# Side-chain swaps in a nanobody against a DinB family protein

The target is a DinB family protein from Niabella.

Target sequence: MRAIAEQLATIINRYTEKIQHIDAPSLSLKPGKDKWSKKEIPGHLIDSAENNIQRFISVQYEPEPNIAYNQDEWVKAQCYNEWSQEDLLGLWQLSNKQIGSILKNFPEEKKTLTAYMNTELCTIEYIAQDYIRHLLHHLNQIIS

Starting nanobody, numbered sequentially along its chain: EVQLVESGGGLVQAGGSLRLSCVASGITSGGFDVAWYRQPPGNERDWVATIDPKDPLYADSVKGRFTVSRDNAKNTLYLQMNSLEPEDTATYYCWDFTRRIWGQGTLVTVSS

The predicted pose of the binder on its target:
């Protein structure tokens, strides 16, 4: 899955630049009661990275892994608004570099293996492509 | 159903330009989750570019030479390819992440 890994590397480089320039007070503001702040959004992306690392690894040795999590409860428990911007961006960057390495080295014959994404059974290649879509969706929320 | 149809491929000399189109038919609601890929002869499919509402992304091998754009009224994604090189020879595909569909592809051949 080298094409997806290259796309991910490009996203990391581009959005690290953009996020570093966002004004610090605006990062902690919640745009509404039930909406994540601009610090909680990259925090969710860290949580997404952690859970997807488990999918990308487990599918290689375990049939149809079902890695699921409650994203709102994870963000709540992590308290990302209390994190420094440096730690938040640093972990987001490194977690996604780890995914990039896993995808770059992913055995091509295994890319059609399936895993659960929520309640739907998908190929791991589709899950990796959907990871890119989800990542871009939330990154655009940060810089909007 | 939604279908993606690529067009605009052909034979071009090195240094030349081509503009590819990806037309989406049957779309009733659209995301911006579309990308260009290419498959060189006998090789794996490579990522080329991803349309993004605010900031399109490009593979390093095409950055500065290729430009994506879209016309939402026509449900059409464009790939403008300039300064073409022989290594750009490939079948070019568009991909819709949400609907999990590929187009049929359009062949681009760059001669030296």
């Amino acid at each position: 899955m080298r094409a997806i890994a290259e796309q991910l590397a490009t996203i990391i480089n581009r959005y690290t630049e953009k996020i570093q320039h966002i004004d610090a007070p605006s990062l902690s503001l919640k745009p509404g009661k039930d909406k994540w702040s601009k610090k909680e959004i990259p925090g969710h992306l860290i949580d997404s990275a952690e859970n997807n690392i488990q999918r990308f690894i487990s599918v290689q040795y375990e049939p149809e892994p079902n890695i699921a999590y409650n994203q709102d409860e994870w963000v709540k428990a992590q308290c990302y608004n209390e994190w420094s911007q440096e730690d938040l961006l640093g972990l987001w960057q490194l977690s996604n570099k780890q995914i990039g390495s896993i995808l770059k080295n992913f055995p091509e014959e295994k890319k059609t293996l399936t895993a659960y994404m929520n309640t739907e059974l998908c190929t791991i290649e589709y899950i990796a492509q959907d990871y890119i879509r989800h990542l871009l969706h939330h990154l655009n929320q940060i810089i909007s | 159903e939604v279908q993606l149809v690529e067009s605009g491929g052909g034979l071009v000399q090195a240094g030349g330009s081509l503009r590819l189109s990806c037309v989406a038919s049957g779309i009733t609601s659209g995301g911006f989750d579309v990308a260009w890929y290419r498959q060189p002869p006998g090789n794996e499919r490579d990522w080329v570019a991803t349309i993004d509402p605010k900031d399109p992304l490009y593979a390093d091998s095409v950055k500065g030479r290729f430009t994506v754009s879209r016309d939402n009224a026509k449900n059409t994604l464009y790939l403008q390819m300039n300064s073409l090189e022989p290594e750009d020879t490939a079948t070019y595909y568009c991909w819709d992440f949400t609907r999990r569909i590929w187009g049929q592809g359009t062949l681009v051949t760059v001669s030296s």

Every structure and every effect on binding described here is predicted by computation rather than measured.

## D33->I

Suppose someone claims that the D33->I mutant and the starting design bind the target about equally. True or false?

False; the mutant is predicted to bind better. D33, in the binder's CDR1, has no lasting contact with the target, whereas isoleucine rests against the target's R133 and L136. The binder's K54 also comes to lie against target N140. A branched hydrocarbon plausibly suits a leucine and the nonpolar stem of an arginine better than a short carboxylate does. This mutant becomes the running best.

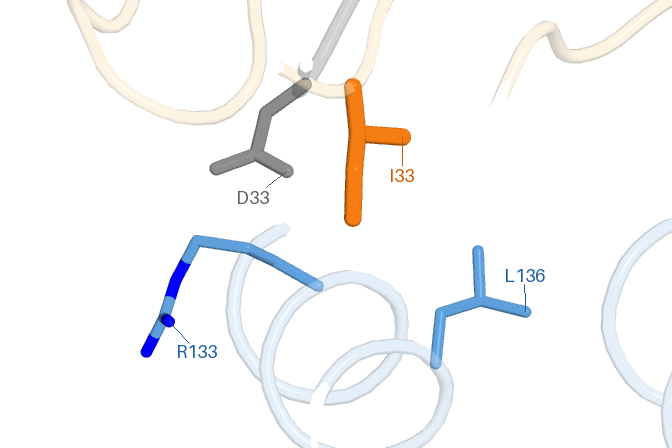
D33->I beside target R133 and L136, with the old side chain in gray, the new one in orange and the target's residues in blue. In every panel, a dashed line is a polar contact in that particular model; the text goes by what most predictions agree on, which may be fewer bonds.

## L57->F

Is L57->F deleterious to binding of the target?

No, it is predicted to be neutral. The binder's L57, in CDR2, lies on the target's helical residues T10, I11 and R14. Phenylalanine keeps these contacts and extends to target L136. The patch seems to have room for a ring, but the extra reach brings no clear benefit in this design, so leucine stays.

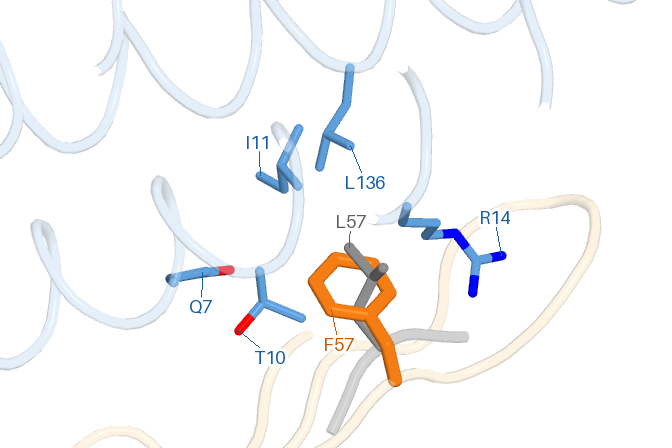
L57->F with target Q7, T10, I11, R14 and L136.

## T50->N

Could you tell me whether T50->N makes this nanobody a weaker binder?

Yes, the prediction is a weaker binder. T50 in the binder's CDR2 forms a hydrogen bond with target Q7, and so does asparagine, although the binder's K54 loses its contact with target N140. Keeping the hydrogen bond is evidently not enough. Threonine's compact, branched shape may fit here better than a longer amide, and the running best retains it.

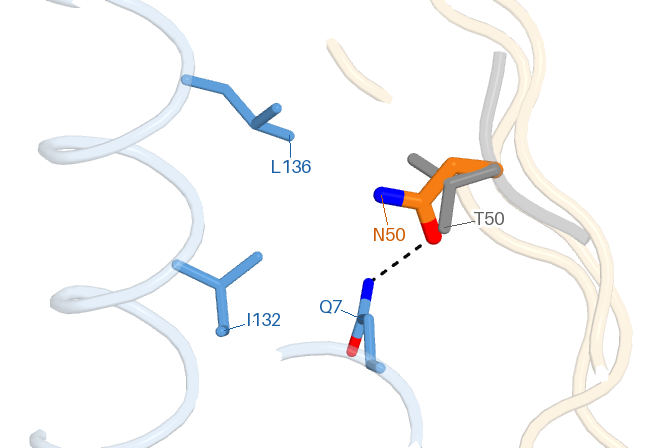
T50->N with target Q7, I132 and L136.

## P56->D

Does P56->D weaken the interaction between binder and target?

No, the modelled interaction tightens. The backbone of the binder's P56, in CDR2, hydrogen-bonds to target R14, while the aspartate has no persistent target contact. The gains appear in its neighbours: the binder's K54 makes a backbone hydrogen bond to target N140, and its D55 settles against target K18. Removing proline's rigid ring may let the loop seat itself better. The running best is now D33->I/P56->D.

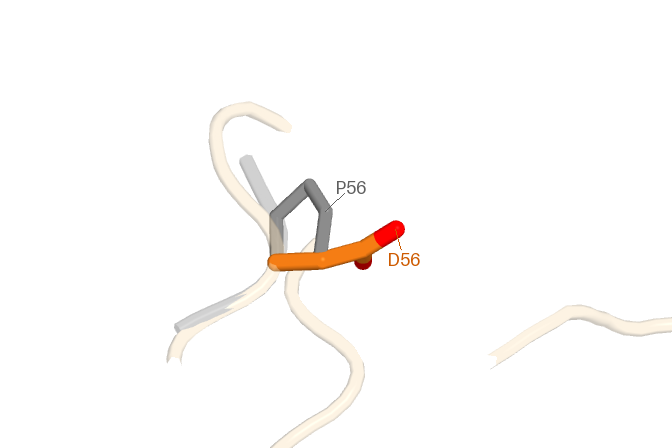
P56->D, with no target residue near enough to be drawn.

## F97->W

The F97->W mutant and the running best bind about equally: true or false?

False; the mutant is expected to bind worse. F97, in the binder's CDR3, sits against the target's Q129, I132 and R133. Tryptophan stays on Q129 and R133 and adds a hydrogen bond to the backbone of Q129, but it gives up I132, and the binder's I33 comes away from target R133. The larger ring probably disturbs a snug fit, at a cost the new bond does not repay. Phenylalanine is kept.

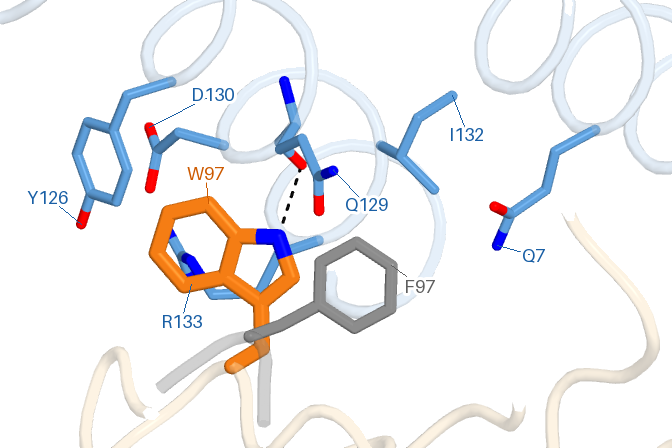
F97->W with target Q7, Y126, Q129, D130, I132 and R133.

## L57->W

Is L57->W detrimental to binding?

Yes, it is predicted to be detrimental. Tryptophan covers the same target residues as leucine, T10, I11 and R14, and adds Y15 and L136. The binder's D56 also gains a backbone hydrogen bond to target R14. However, the binder's D52 loses its hydrogen bonds to target Y15 and N140, and its K54 loses the backbone bond to N140. So bulky a ring may gain its surface by displacing the rest of CDR2. The swap is not carried forward.

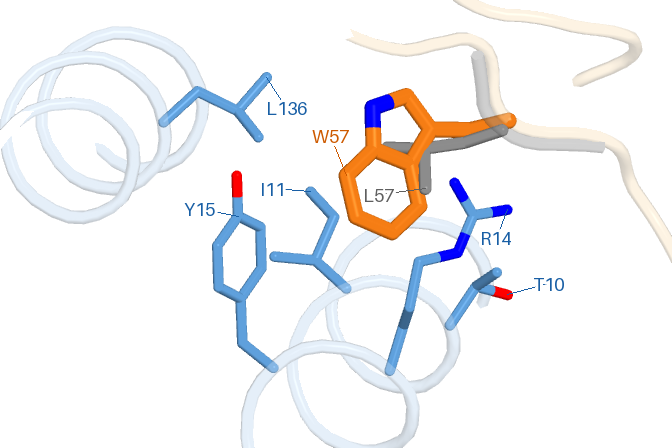
L57->W with target T10, I11, R14, Y15 and L136.

## W95->K

I wonder whether W95->K makes the nanobody a weaker binder of this target. Does it?

Yes, a far weaker one in the prediction. W95, in the binder's CDR3, lies against target Q129. With lysine there, the complex has no reliably predicted arrangement, so no new contacts can be described. A flexible, charged chain is a poor substitute for a broad aromatic face, which may support the binder's own loops as well as meet the target. Tryptophan stays.

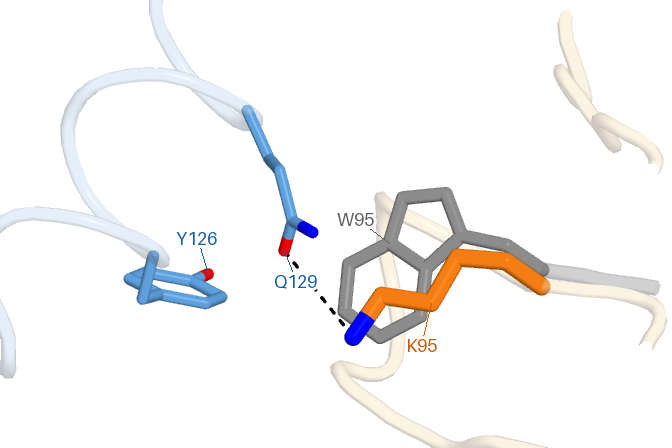
W95->K with target Y126 and Q129.

## Y58->G

Does Y58->G loosen the binder's hold on the target?

Yes, the computed interaction weakens greatly. The binder's Y58, in CDR2, only grazes target T10, and the same is true of glycine. The backbone hydrogen bond from binder K54 to target N140 disappears, but the contacts hardly account for so large a drop. Tyrosine may brace the binder's own structure, whereas glycine leaves a gap and a more flexible backbone. The running best is unchanged.

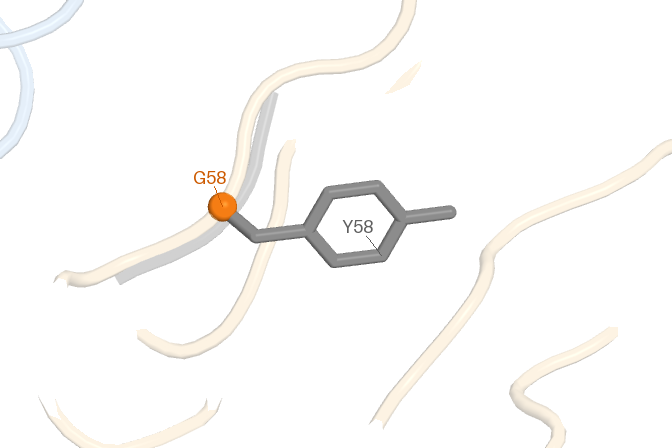
Y58->G, with no target residue close enough to show.

## D55->E

Is it true that the D55->E mutant and the running best bind about equally?

True, they are predicted to be about equal. D55, in the binder's CDR2, forms a salt bridge with target R14 and touches Y15 and K18. Glutamate lies against both R14 and K18 and forms salt bridges with them, but it leaves Y15, and the binder's I33 loses contact with target R133. Either acid appears to suit this positively charged stretch of helix. Aspartate is retained.

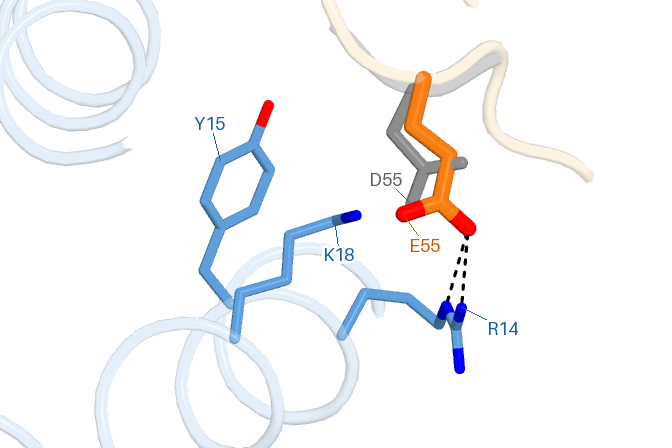
D55->E with target R14, Y15 and K18.

## L57->F alongside I33 and D56

Is L57->F harmful to binding now that the binder carries D56?

No, it is predicted to be advantageous. Phenylalanine keeps leucine's contacts with target T10, I11 and R14 and adds Y15 and L136, while the binder's D56 gains a backbone hydrogen bond to R14. In exchange, binder D52 loses its bond to target Y15, K54 its backbone bond to N140, and D55 its packing against K18.

Unlike tryptophan, phenylalanine spares the bond from binder D52 to target N140, which may be why the smaller ring fares better. The same swap was neutral beside P56, so its value seems to depend on the surrounding loop. The running best becomes D33->I/P56->D/L57->F.

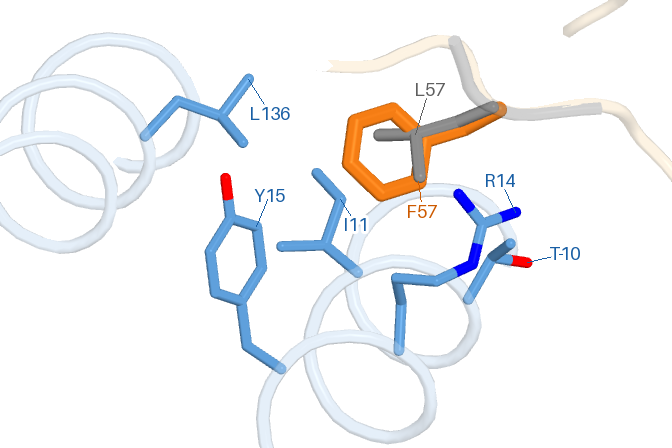
L57->F with target T10, I11, R14, Y15 and L136.

## T50->M

Might you tell me if T50->M gives a weaker binder?

Yes, a weaker binder is expected. Methionine trades the hydrogen bond between binder T50 and target Q7 for nonpolar contact with target I11 and L136. Asparagine kept that bond and also fell short, so the site seems to favor a side chain that is both small and able to hydrogen-bond. Threonine remains.

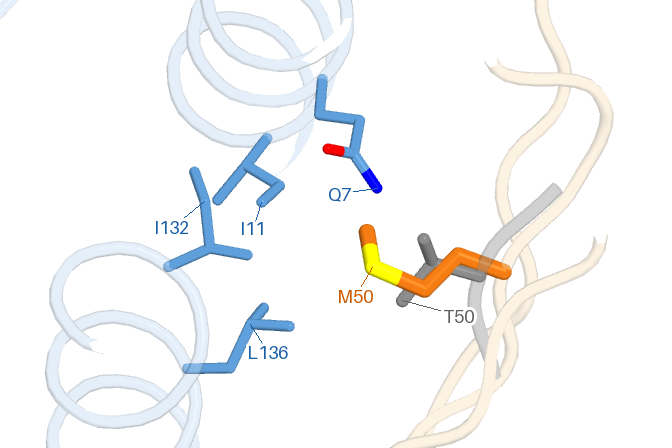
T50->M with target Q7, I11, I132 and L136.

## F97->P

Does F97->P weaken the interaction with the target?

Yes, it weakens the predicted interaction. Of phenylalanine's target partners, Q129, I132 and R133, proline holds only R133. Elsewhere, binder W47 gains a hydrogen bond to target Q7, K54 regains its backbone bond to N140, and D55 lies against R14, yet these do not make up the difference. Proline and tryptophan both lose target I132, which suggests that phenylalanine is the size that reaches it well. The running best keeps F97.

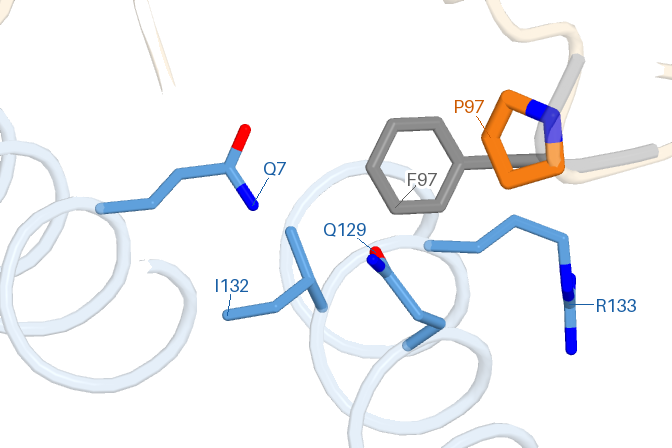
F97->P with target Q7, Q129, I132 and R133.

## D56->T

The D56->T mutant binds about as well as the running best: true or false?

True, the predictions are about level. Both binder residues hydrogen-bond to target R14 through the backbone. With threonine, binder D52 bonds to target Y15, the K54 backbone bonds to N140, and D55 rests on R14, all without a clear gain. The negative charge at position 56 thus seems dispensable, which fits the idea that the earlier benefit came from removing proline. D56 stays.

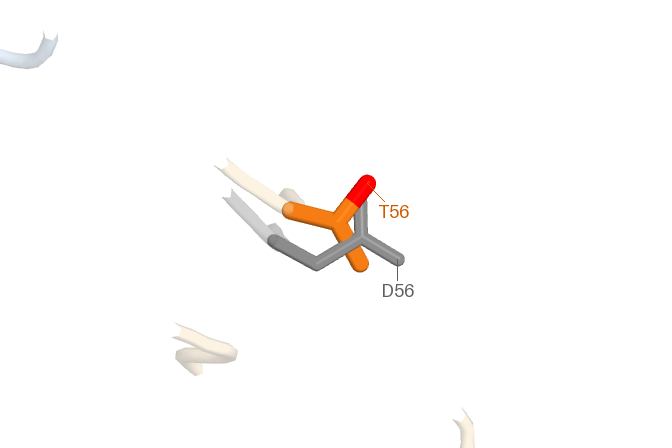
D56->T, with no target residue within drawing range.

## A35->I

Is A35->I deleterious to binding?

Yes, and the predicted loss is large. A35, in the binder's CDR1, only brushes target Q7, and isoleucine adds no more. Meanwhile, binder I33 loses its contact with target R133, and framework residue Y37 loses its hydrogen bond to target Q7. The bulkier side chain probably crowds these neighbours out of position, so alanine is kept.

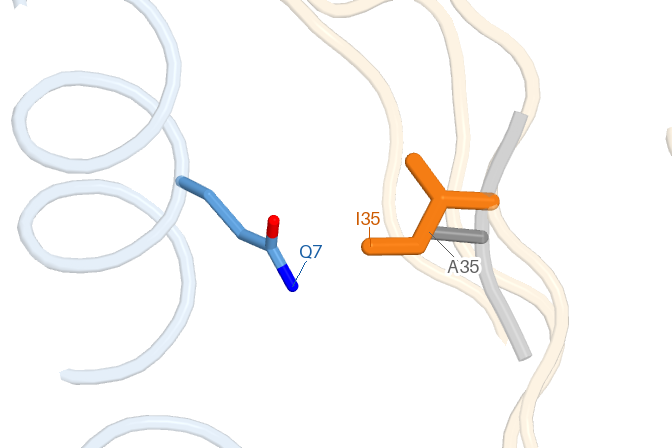
A35->I with target Q7.

## R100->L

Can you say whether R100->L leaves the nanobody a weaker binder?

Yes, it is modelled as weaker. R100, in the binder's CDR3, forms a salt bridge with E120 on a strand of the target. Leucine cannot make that bridge and lies against target D130 instead. A charge pair gives way to a hydrocarbon beside an acid, which likely explains the loss. Arginine is retained.

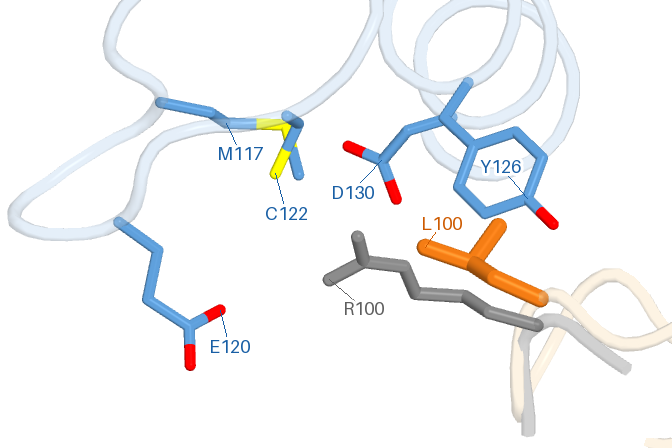
R100->L with target M117, E120, C122, Y126 and D130.

## What the target wants from a binder

The best design overall is D33->I/P56->D/L57->F. It is predicted to bind far better than the starting nanobody, with a confidently modelled interface.

Final sequence: EVQLVESGGGLVQAGGSLRLSCVASGITSGGFIVAWYRQPPGNERDWVATIDPKDDFYADSVKGRFTVSRDNAKNTLYLQMNSLEPEDTATYYCWDFTRRIWGQGTLVTVSS

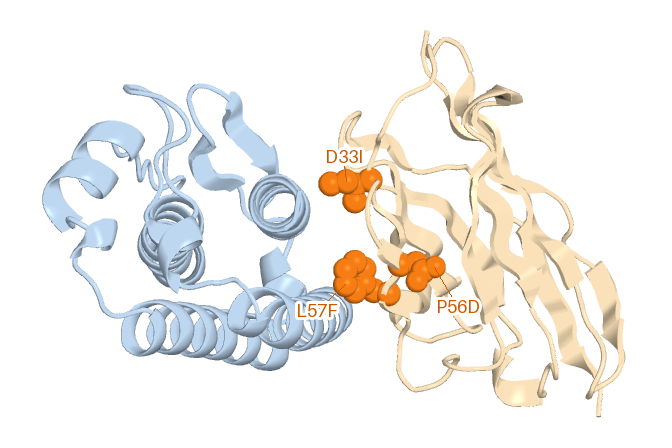
The whole final complex, with the target in pale blue, the binder in pale orange and the side chains that differ from the start as orange spheres.

The predictions favor well-sized nonpolar side chains against the target's helices. Binder I33 covers target R133 and L136; F57 covers T10, I11, R14, Y15 and L136; W95 meets Y126 and Q129; and F97 meets Q129, I132 and R133.

Around this packing, they favor matched polar partners: binder T50 for target Q7, an acid at 55 for R14 and K18, and R100 for E120. Position 56 works through its backbone and accepts aspartate or threonine. Binder D52 bonds to target N140, Y37 bonds to Q7 and Q129, and W47 lies across A3, E6, Q7 and T10, though none of these three binder residues was swapped.

The predictions argue against tryptophan at binder positions 57 and 97, proline at 56 and 97, longer side chains at 50, lysine at 95 and leucine at 100. They also favor leaving the binder's A35 small and Y58 intact, since residues that scarcely meet the target may hold the contacting ones in place.